# Mutating a nanobody against an archaeal RNA-binding protein

The target is an RNA-binding protein from Candidatus Argoarchaeum ethanivorans, or possibly one domain of it.

Target sequence: MCLSKVYFRENGMDKLVVEEATNITVDSDGAIEISSMFDENKSIHNYFIKEVDFIKSCTILGRKADI

Starting nanobody, numbered sequentially along the chain: QVQLVESGGGLVQAGDSLRLSCAASGRTSSVYAMAWFRQAPGKEREFVAAIILRSGRTYYADSVRGRFTISKDNAKNTVNLRMNSLKSEDTAIYYCAAFFDFVWSSGTVISEADYWGQGTQVTVSS

A model of the two together, with the target as the first chain:
């Protein structure tokens, strides 16, 4: 079972958004859809997947305006 | 800096329809979503509907799904809320809100609005 913590990266700092993500999908409109084991599912807009670290089991979302 | 101006509120009978408009001006290019909230007397402000401006994707509170429709008017930089089959429970001050980031979590928006309008009163008599 591959579970990932999901963070927003803003100003060089990471803020936890989802503690135990079970699935991450990017929709055709660019929305990031996150399924969670212990939290409600989320639809996140204005972010992109910046980094996935398989060793640390974490996913970093960057704000699109920061590109 | 974004300014939001609501219009279209008023007094109507139960079963009637009403159309609210929210005009956005200023630096609107950073706005990714616009939404309507409402606040009835003695109650907390609650989410009503939202639209993602680039995609047109919409979100609704369960209490208004099927009765209210949010849409955008690209030519006028406005967002509209068509409210059909109005009930007395829909009586509230309706606020327009603008979001730089929009995060939806099962039944509501959990990100904070960046700008708010002044509100427009909707009163539904039975």
């Amino acid at each position: 079972m591959c579970l990932s913590k999901v963070y927003f990266r803003e100003n060089g700092m990471d803020k936890l958004v989802v503690e135990e993500a079970t699935n991450i999908t990017v929709d055709s409109d660019g929305a990031i859809e996150i399924s969670s084991m212990f939290d409600e599912n989320k639809s996140i807009h204005n972010y992109f997947i910046k980094e996935v670290d398989f060793i640390k089991s974490c996913t970093i979302l960057g704000r699109k305006a920061d590109i | 800096q974004v300014q939001l101006v609501e219009s279209g509120g008023g007094l109507v009978q139960a079963g009637d329809s009403l159309r609210l408009s929210c005009a956005a001006s200023g630096r609107t290019s950073s706005v990714y979503a616009m939404a309507w909230f409402r606040q009835a007397p003695g109650k907390e402000r609650e989410f009503v509907a939202a639209i993602i401006l680039r995609s047109g994707r919409t979100y609704y509170a369960d209490s208004v799904r099927g009765r209210f429709t949010i849409s955008k008017d690209n030519a006028k930089n406005t967002v509209n809320l068509r409210m059909n089959s109005l009930k007395s429970e829909d009586t509230a001050i309706y606020y327009c809100a603008a979001f730089f980031d929009f995060v939806w979590s099962s039944g509501t928006v959990i990100s904070e609005a960046d700008y708010w309008g002044q509100g427009t009163q909707v009163t539904v008599s039975s």

All structures and binding outcomes here are computed predictions, not laboratory measurements.

## F100V

Q: Could you say whether the binder attaches better after F100V?

A: Yes, it is predicted to attach far better. The starting design has no reliable placement on the target, whereas this mutant docks, with V100 in CDR3 making a backbone hydrogen bond to target N46. Compact valine may fit where phenylalanine is too bulky. We keep F100V.

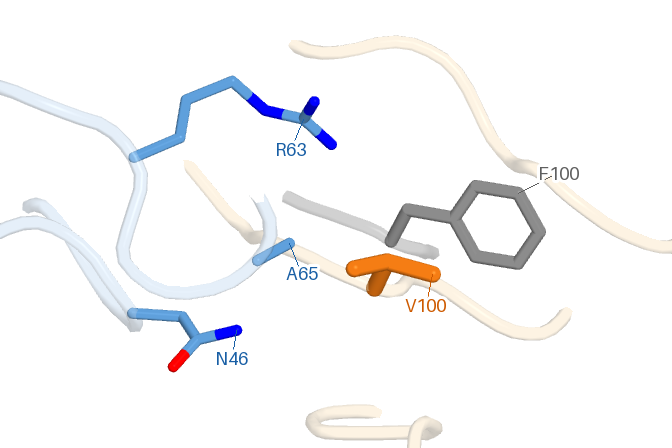
F100V, with the old side chain gray, the new one orange, and target N46, R63 and A65 blue. Here and below, any dashes link polar atoms that lie close in one sampled model; the text goes by what most predictions agree on, which may be fewer bonds.

## S106G

Q: Does the S106G mutant gain or lose affinity against the best design so far?

A: It gains predicted affinity. In CDR3, serine rests against target E40, while glycine only grazes E40 and N41. Binder S55 also loses a hydrogen bond to target D29. The contacts don't explain the gain, though glycine may let the loop turn more easily. We keep S106G.

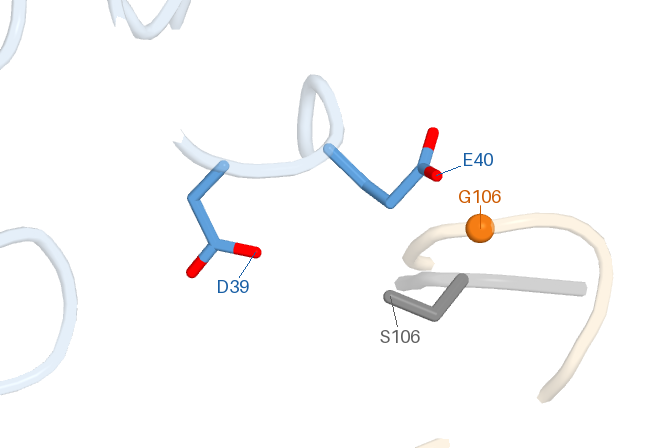
S106G beside target D39 and E40.

## W104Y

Q: Does the W104Y mutant bind more tightly?

A: No, modelled binding is about as tight. Either aromatic residue pairs its CDR3 backbone with that of target S43. Binder Y59 and S105 gain contacts, perhaps offset by binder D101 approaching the similarly charged target E10. We leave W104 in place.

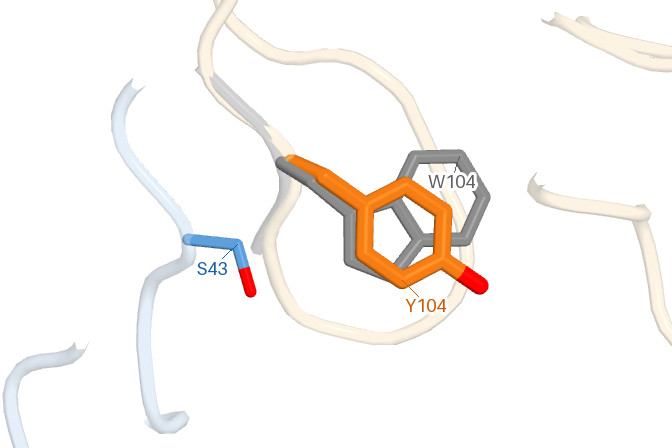
W104Y beside target S43.

## V100Q

Q: So if we introduce V100Q, does binding go down?

A: Yes, predicted binding drops steeply. Glutamine keeps the backbone hydrogen bond to target N46 and adds a hydrogen bond to target R63, but binder D101 nears the negative target E10. With phenylalanine also faring poorly, this position seems to prefer a compact side chain. Valine stays.

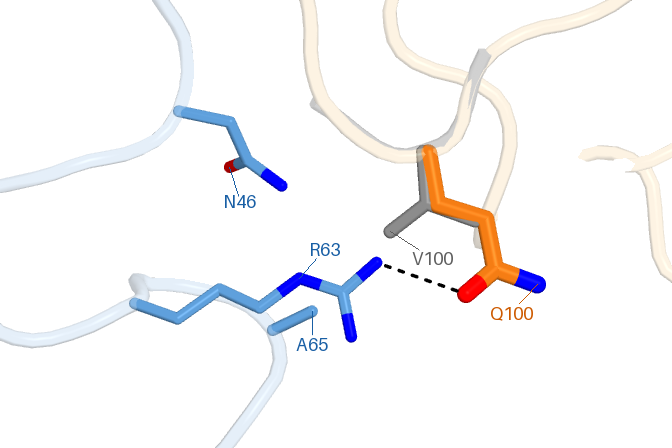
V100Q with target N46, R63 and A65.

## V109S

Q: Can you tell whether V109S makes the binder attach better?

A: No, it is expected to attach about as before. Neither residue at this CDR3 position touches the target consistently. Binder Y59 gains packing against target S43 and H45, and binder S105 a hydrogen bond to the backbone of target N41, without evident benefit. We set this mutant aside.

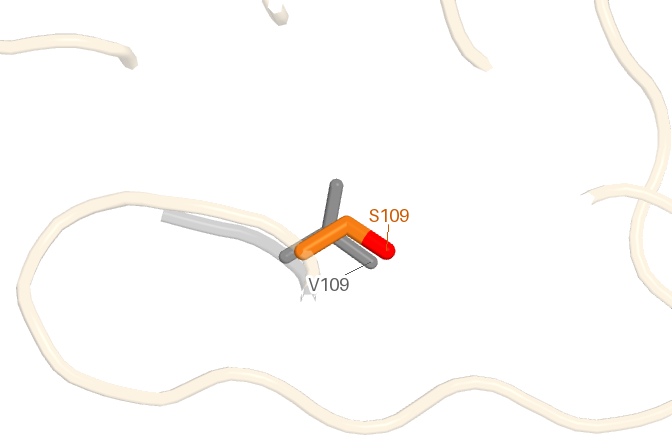
V109S, with no target residue near enough to draw.

## S55A+Y59L+S105N

Q: Is affinity gained or lost with S55A+Y59L+S105N?

A: Much predicted affinity is lost. Beforehand, CDR2 residue S55 touches target D29, its neighbour Y59 hydrogen-bonds to target H45, and CDR3 residue S105 lies against target K42. The mutant cannot be placed reliably, and we cannot blame any single mutation. We keep none.

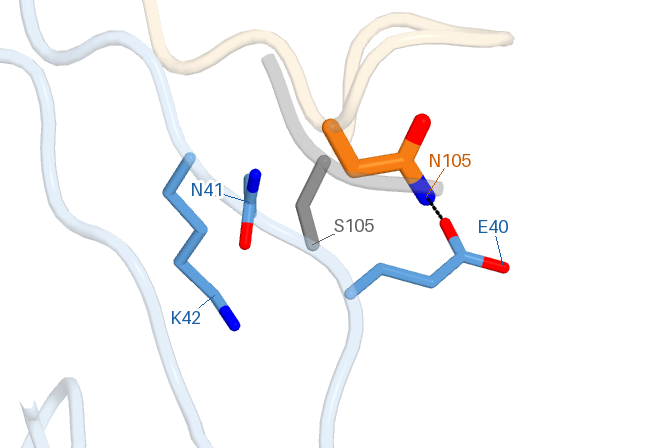
S105N with target E40, N41 and K42.

## Y32F

Q: Does Y32F give tighter binding than the best design so far?

A: No, computed binding is far weaker. Both rings sit against target H45 and N46 from CDR1, so that packing doesn't explain the loss. Binder D101 gains a hydrogen bond to target N46 but approaches the like charge of target E10. Perhaps the tyrosine hydroxyl helps organize this polar patch. Y32 stays.

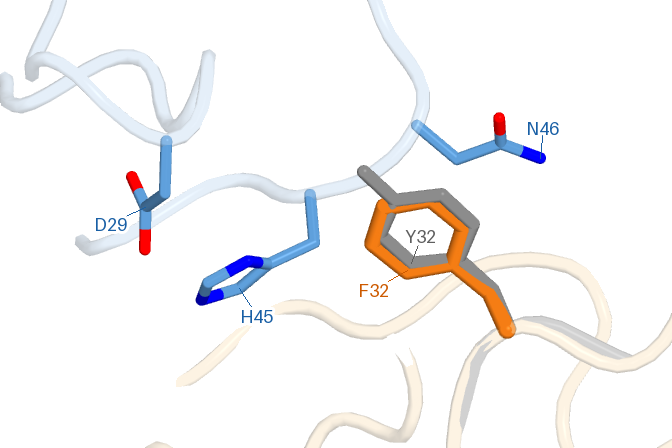
Y32F with target D29, H45 and N46.

## I110E

Q: If we introduce I110E, does binding fall?

A: Yes, it is predicted to fall sharply. This CDR3 isoleucine leans on target K42, and glutamate replaces that contact with a salt bridge. Even with new contacts from binder S55 and D101, the trade is poor. Covering lysine's hydrocarbon stem may be worth more than pairing with its charge, which water competes for. We reject I110E.

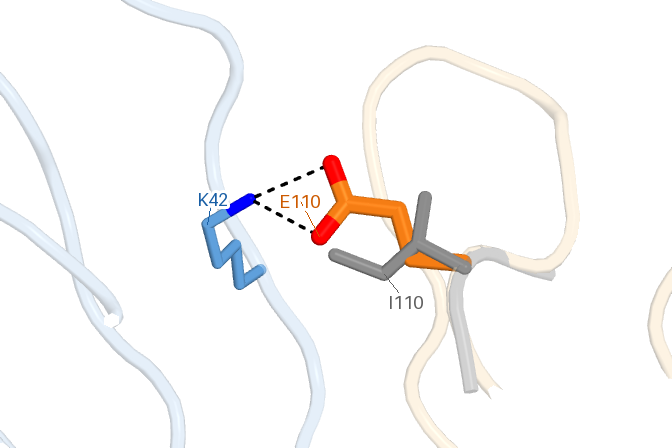
I110E beside target K42.

## I52G

Q: Would you say the binder attaches better after I52G?

A: No, it is modelled to attach far less well. Isoleucine in CDR2 presses against target H45, and with glycine no dependable complex emerges. Removing the side chain probably takes away a surface that supports the histidine ring. I52 stays.

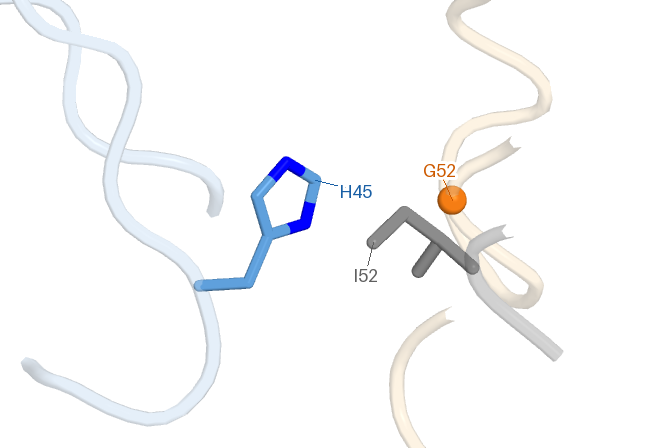
I52G beside target H45.

## D101L

Q: Does the D101L mutant gain affinity or lose it?

A: It loses a great deal of predicted affinity. Aspartate in CDR3 touches target Y47 and forms a salt bridge with target R63. Leucine keeps only the Y47 contact, and binder I110 leaves target K42. New hydrogen bonds from binder S55 and S105 do not compensate, suggesting that this charge pair matters. We retain D101.

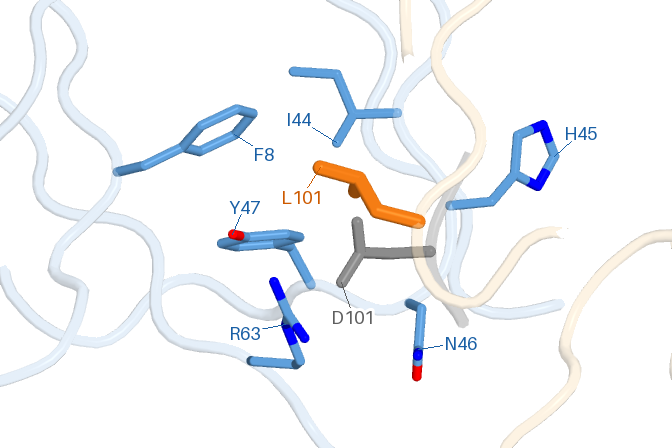
D101L amid target residues including F8, Y47 and R63.

## Y32R+I52L+S105T

Q: Does the Y32R+I52L+S105T mutant hold the target more tightly?

A: No, it is expected to hold far less tightly. Before the change, binder Y32 and I52 both meet target H45, Y32 also meets target N46, and binder S105 touches target K42. Afterwards, the binding arrangement is uncertain. Disruption around H45 is plausible, but the mutations' effects cannot be separated. We discard all three.

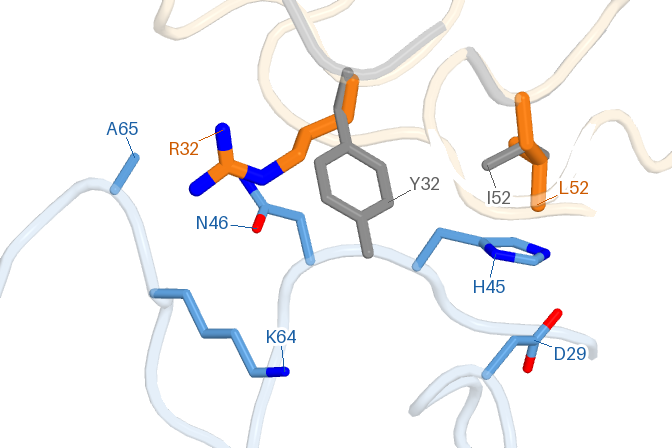
Y32R and I52L overlaid on the earlier design's pose, near target D29, H45 and N46.

## V109S+I110L+S111N

Q: So with V109S+I110L+S111N, does binding go down?

A: No, predicted binding goes up. In CDR3, leucine takes over isoleucine's contact with target K42, while positions 109 and 111 still make no lasting contact. Binder Y59 and S105 gain the same contacts as with V109S alone, which was neutral, so those hardly explain the improvement. The credit belongs to the combination, and we carry all three forward.

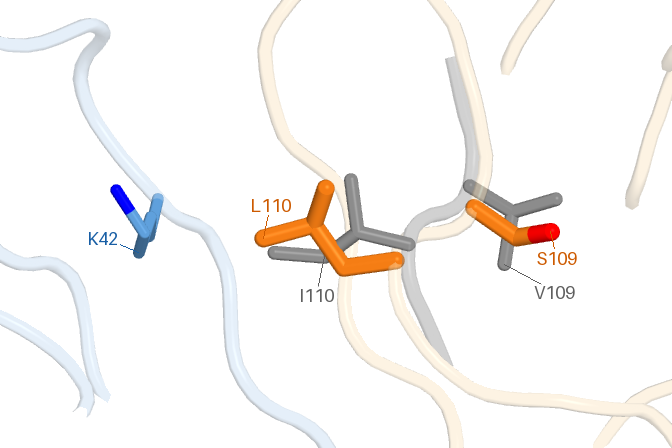
I110L and V109S with target K42.

## Y59T

Q: Could you say whether Y59T improves attachment?

A: No, computed attachment is far worse. In CDR2, tyrosine lies against target S43 and H45 and hydrogen-bonds to the latter. The threonine mutant finds no convincing placement. It still offers a hydroxyl, but probably lacks the ring's reach and surface. Y59 stays.

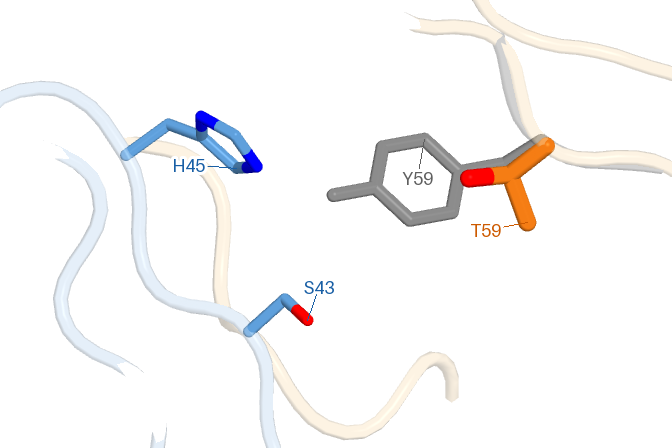
Y59T overlaid on the earlier design's pose, with target S43 and H45.

## I52P+R57Y+D101Y

Q: Does I52P+R57Y+D101Y add affinity or cost it?

A: It costs much of the predicted affinity. In the best design so far, CDR2 residues I52 and R57 touch target H45. R57 also forms salt bridges with target D27, D29 and E33, as binder D101 does with target R63. The mutant has no trustworthy docked structure. Losing both charges could be responsible, as could proline's backbone constraint. We keep none.

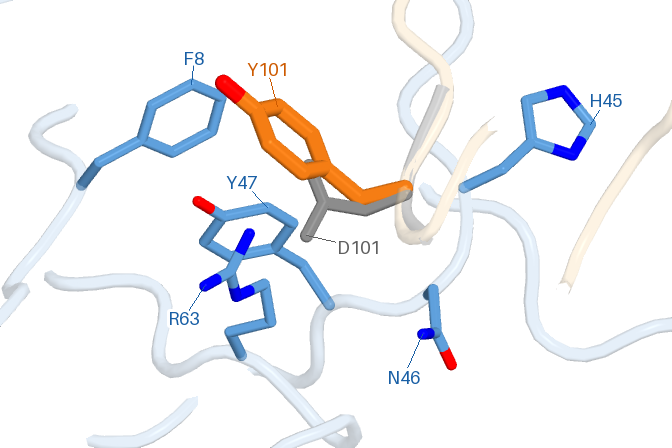
D101Y amid target residues including N46, Y47 and R63.

## F102Q

Q: Is the F102Q mutant a tighter binder?

A: No, it is predicted to be far weaker. This CDR3 phenylalanine both packs against target H45 and shares a backbone hydrogen bond with it. With glutamine, the binder's position becomes uncertain. Since glutamine could make the same backbone bond, the missing ring is the likelier cause. F102 stays.

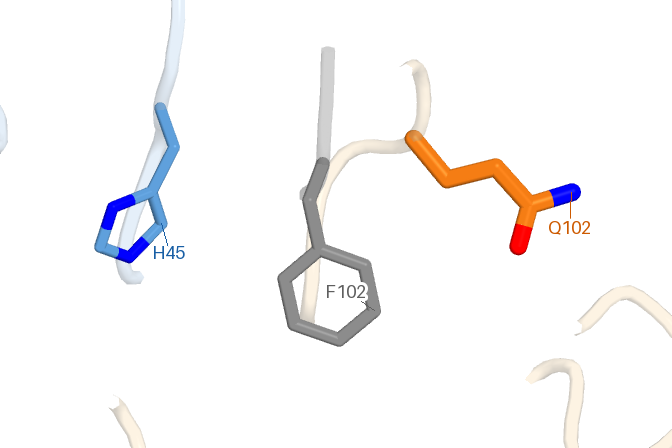
F102Q beside target H45.

## W104Y, with V109S+I110L+S111N in place

Q: If we introduce W104Y now, does binding drop?

A: No, modelled binding rises. Tyrosine preserves tryptophan's backbone hydrogen bond with target S43, so the contacts offer no explanation. The same mutation was neutral earlier, suggesting that its value depends on the rest of CDR3. We keep W104Y.

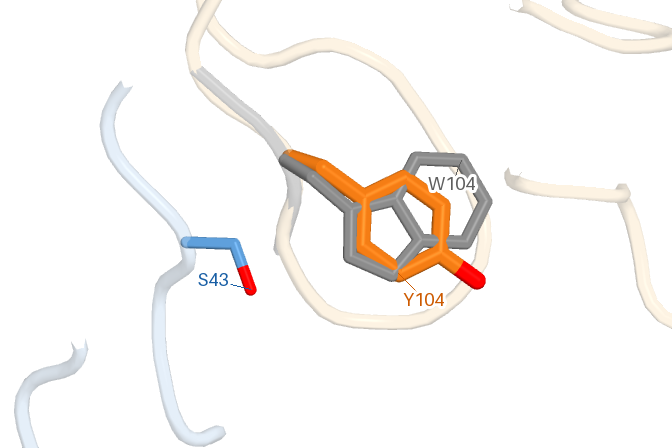
W104Y next to target S43.

## F100V+W104Y+S106G+V109S+I110L+S111N

These mutations together give the best design overall. Its interface is modelled with confidence, and it is predicted to bind far better than the starting nanobody.

Final sequence: QVQLVESGGGLVQAGDSLRLSCAASGRTSSVYAMAWFRQAPGKEREFVAAIILRSGRTYYADSVRGRFTISKDNAKNTVNLRMNSLKSEDTAIYYCAAFVDFVYSGGTSLNEADYWGQGTQVTVSS

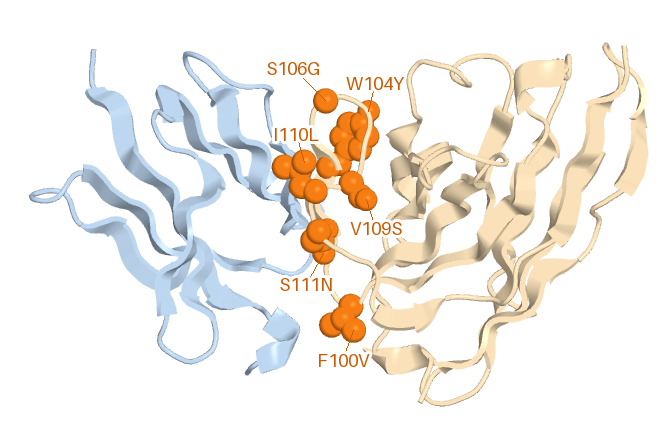
The whole final complex, with the target pale blue, the binder pale orange, and side chains that differ from the start as orange spheres.

## What does this target want from a binder?

The predictions favor surrounding target H45 with substantial side chains: tyrosines at binder positions 32 and 59, isoleucine at 52 and phenylalanine at 102. Alongside them, the backbone of binder V100, F102 and Y104 hydrogen-bonds to target N46, H45 and S43, respectively. Binder V103, never varied, lies against target F8 and I44.

The favored design also pairs binder D101 with target R63, and binder R57 with target D27, D29 and E33, although R57 was never changed alone. Target K42 is met by binder S105 and a hydrophobic isoleucine or leucine at 110. Elsewhere in CDR3, the predictions prefer compact valine at 100, glycine at 106 and, once S109, L110 and N111 are present, tyrosine at 104.

They disfavor longer or bulkier residues at binder position 100, stripping away the packing around target H45, removing binder Y32's hydroxyl or D101's charge, and putting glutamate at 110. An added hydrogen bond or salt bridge does not by itself mean stronger predicted binding.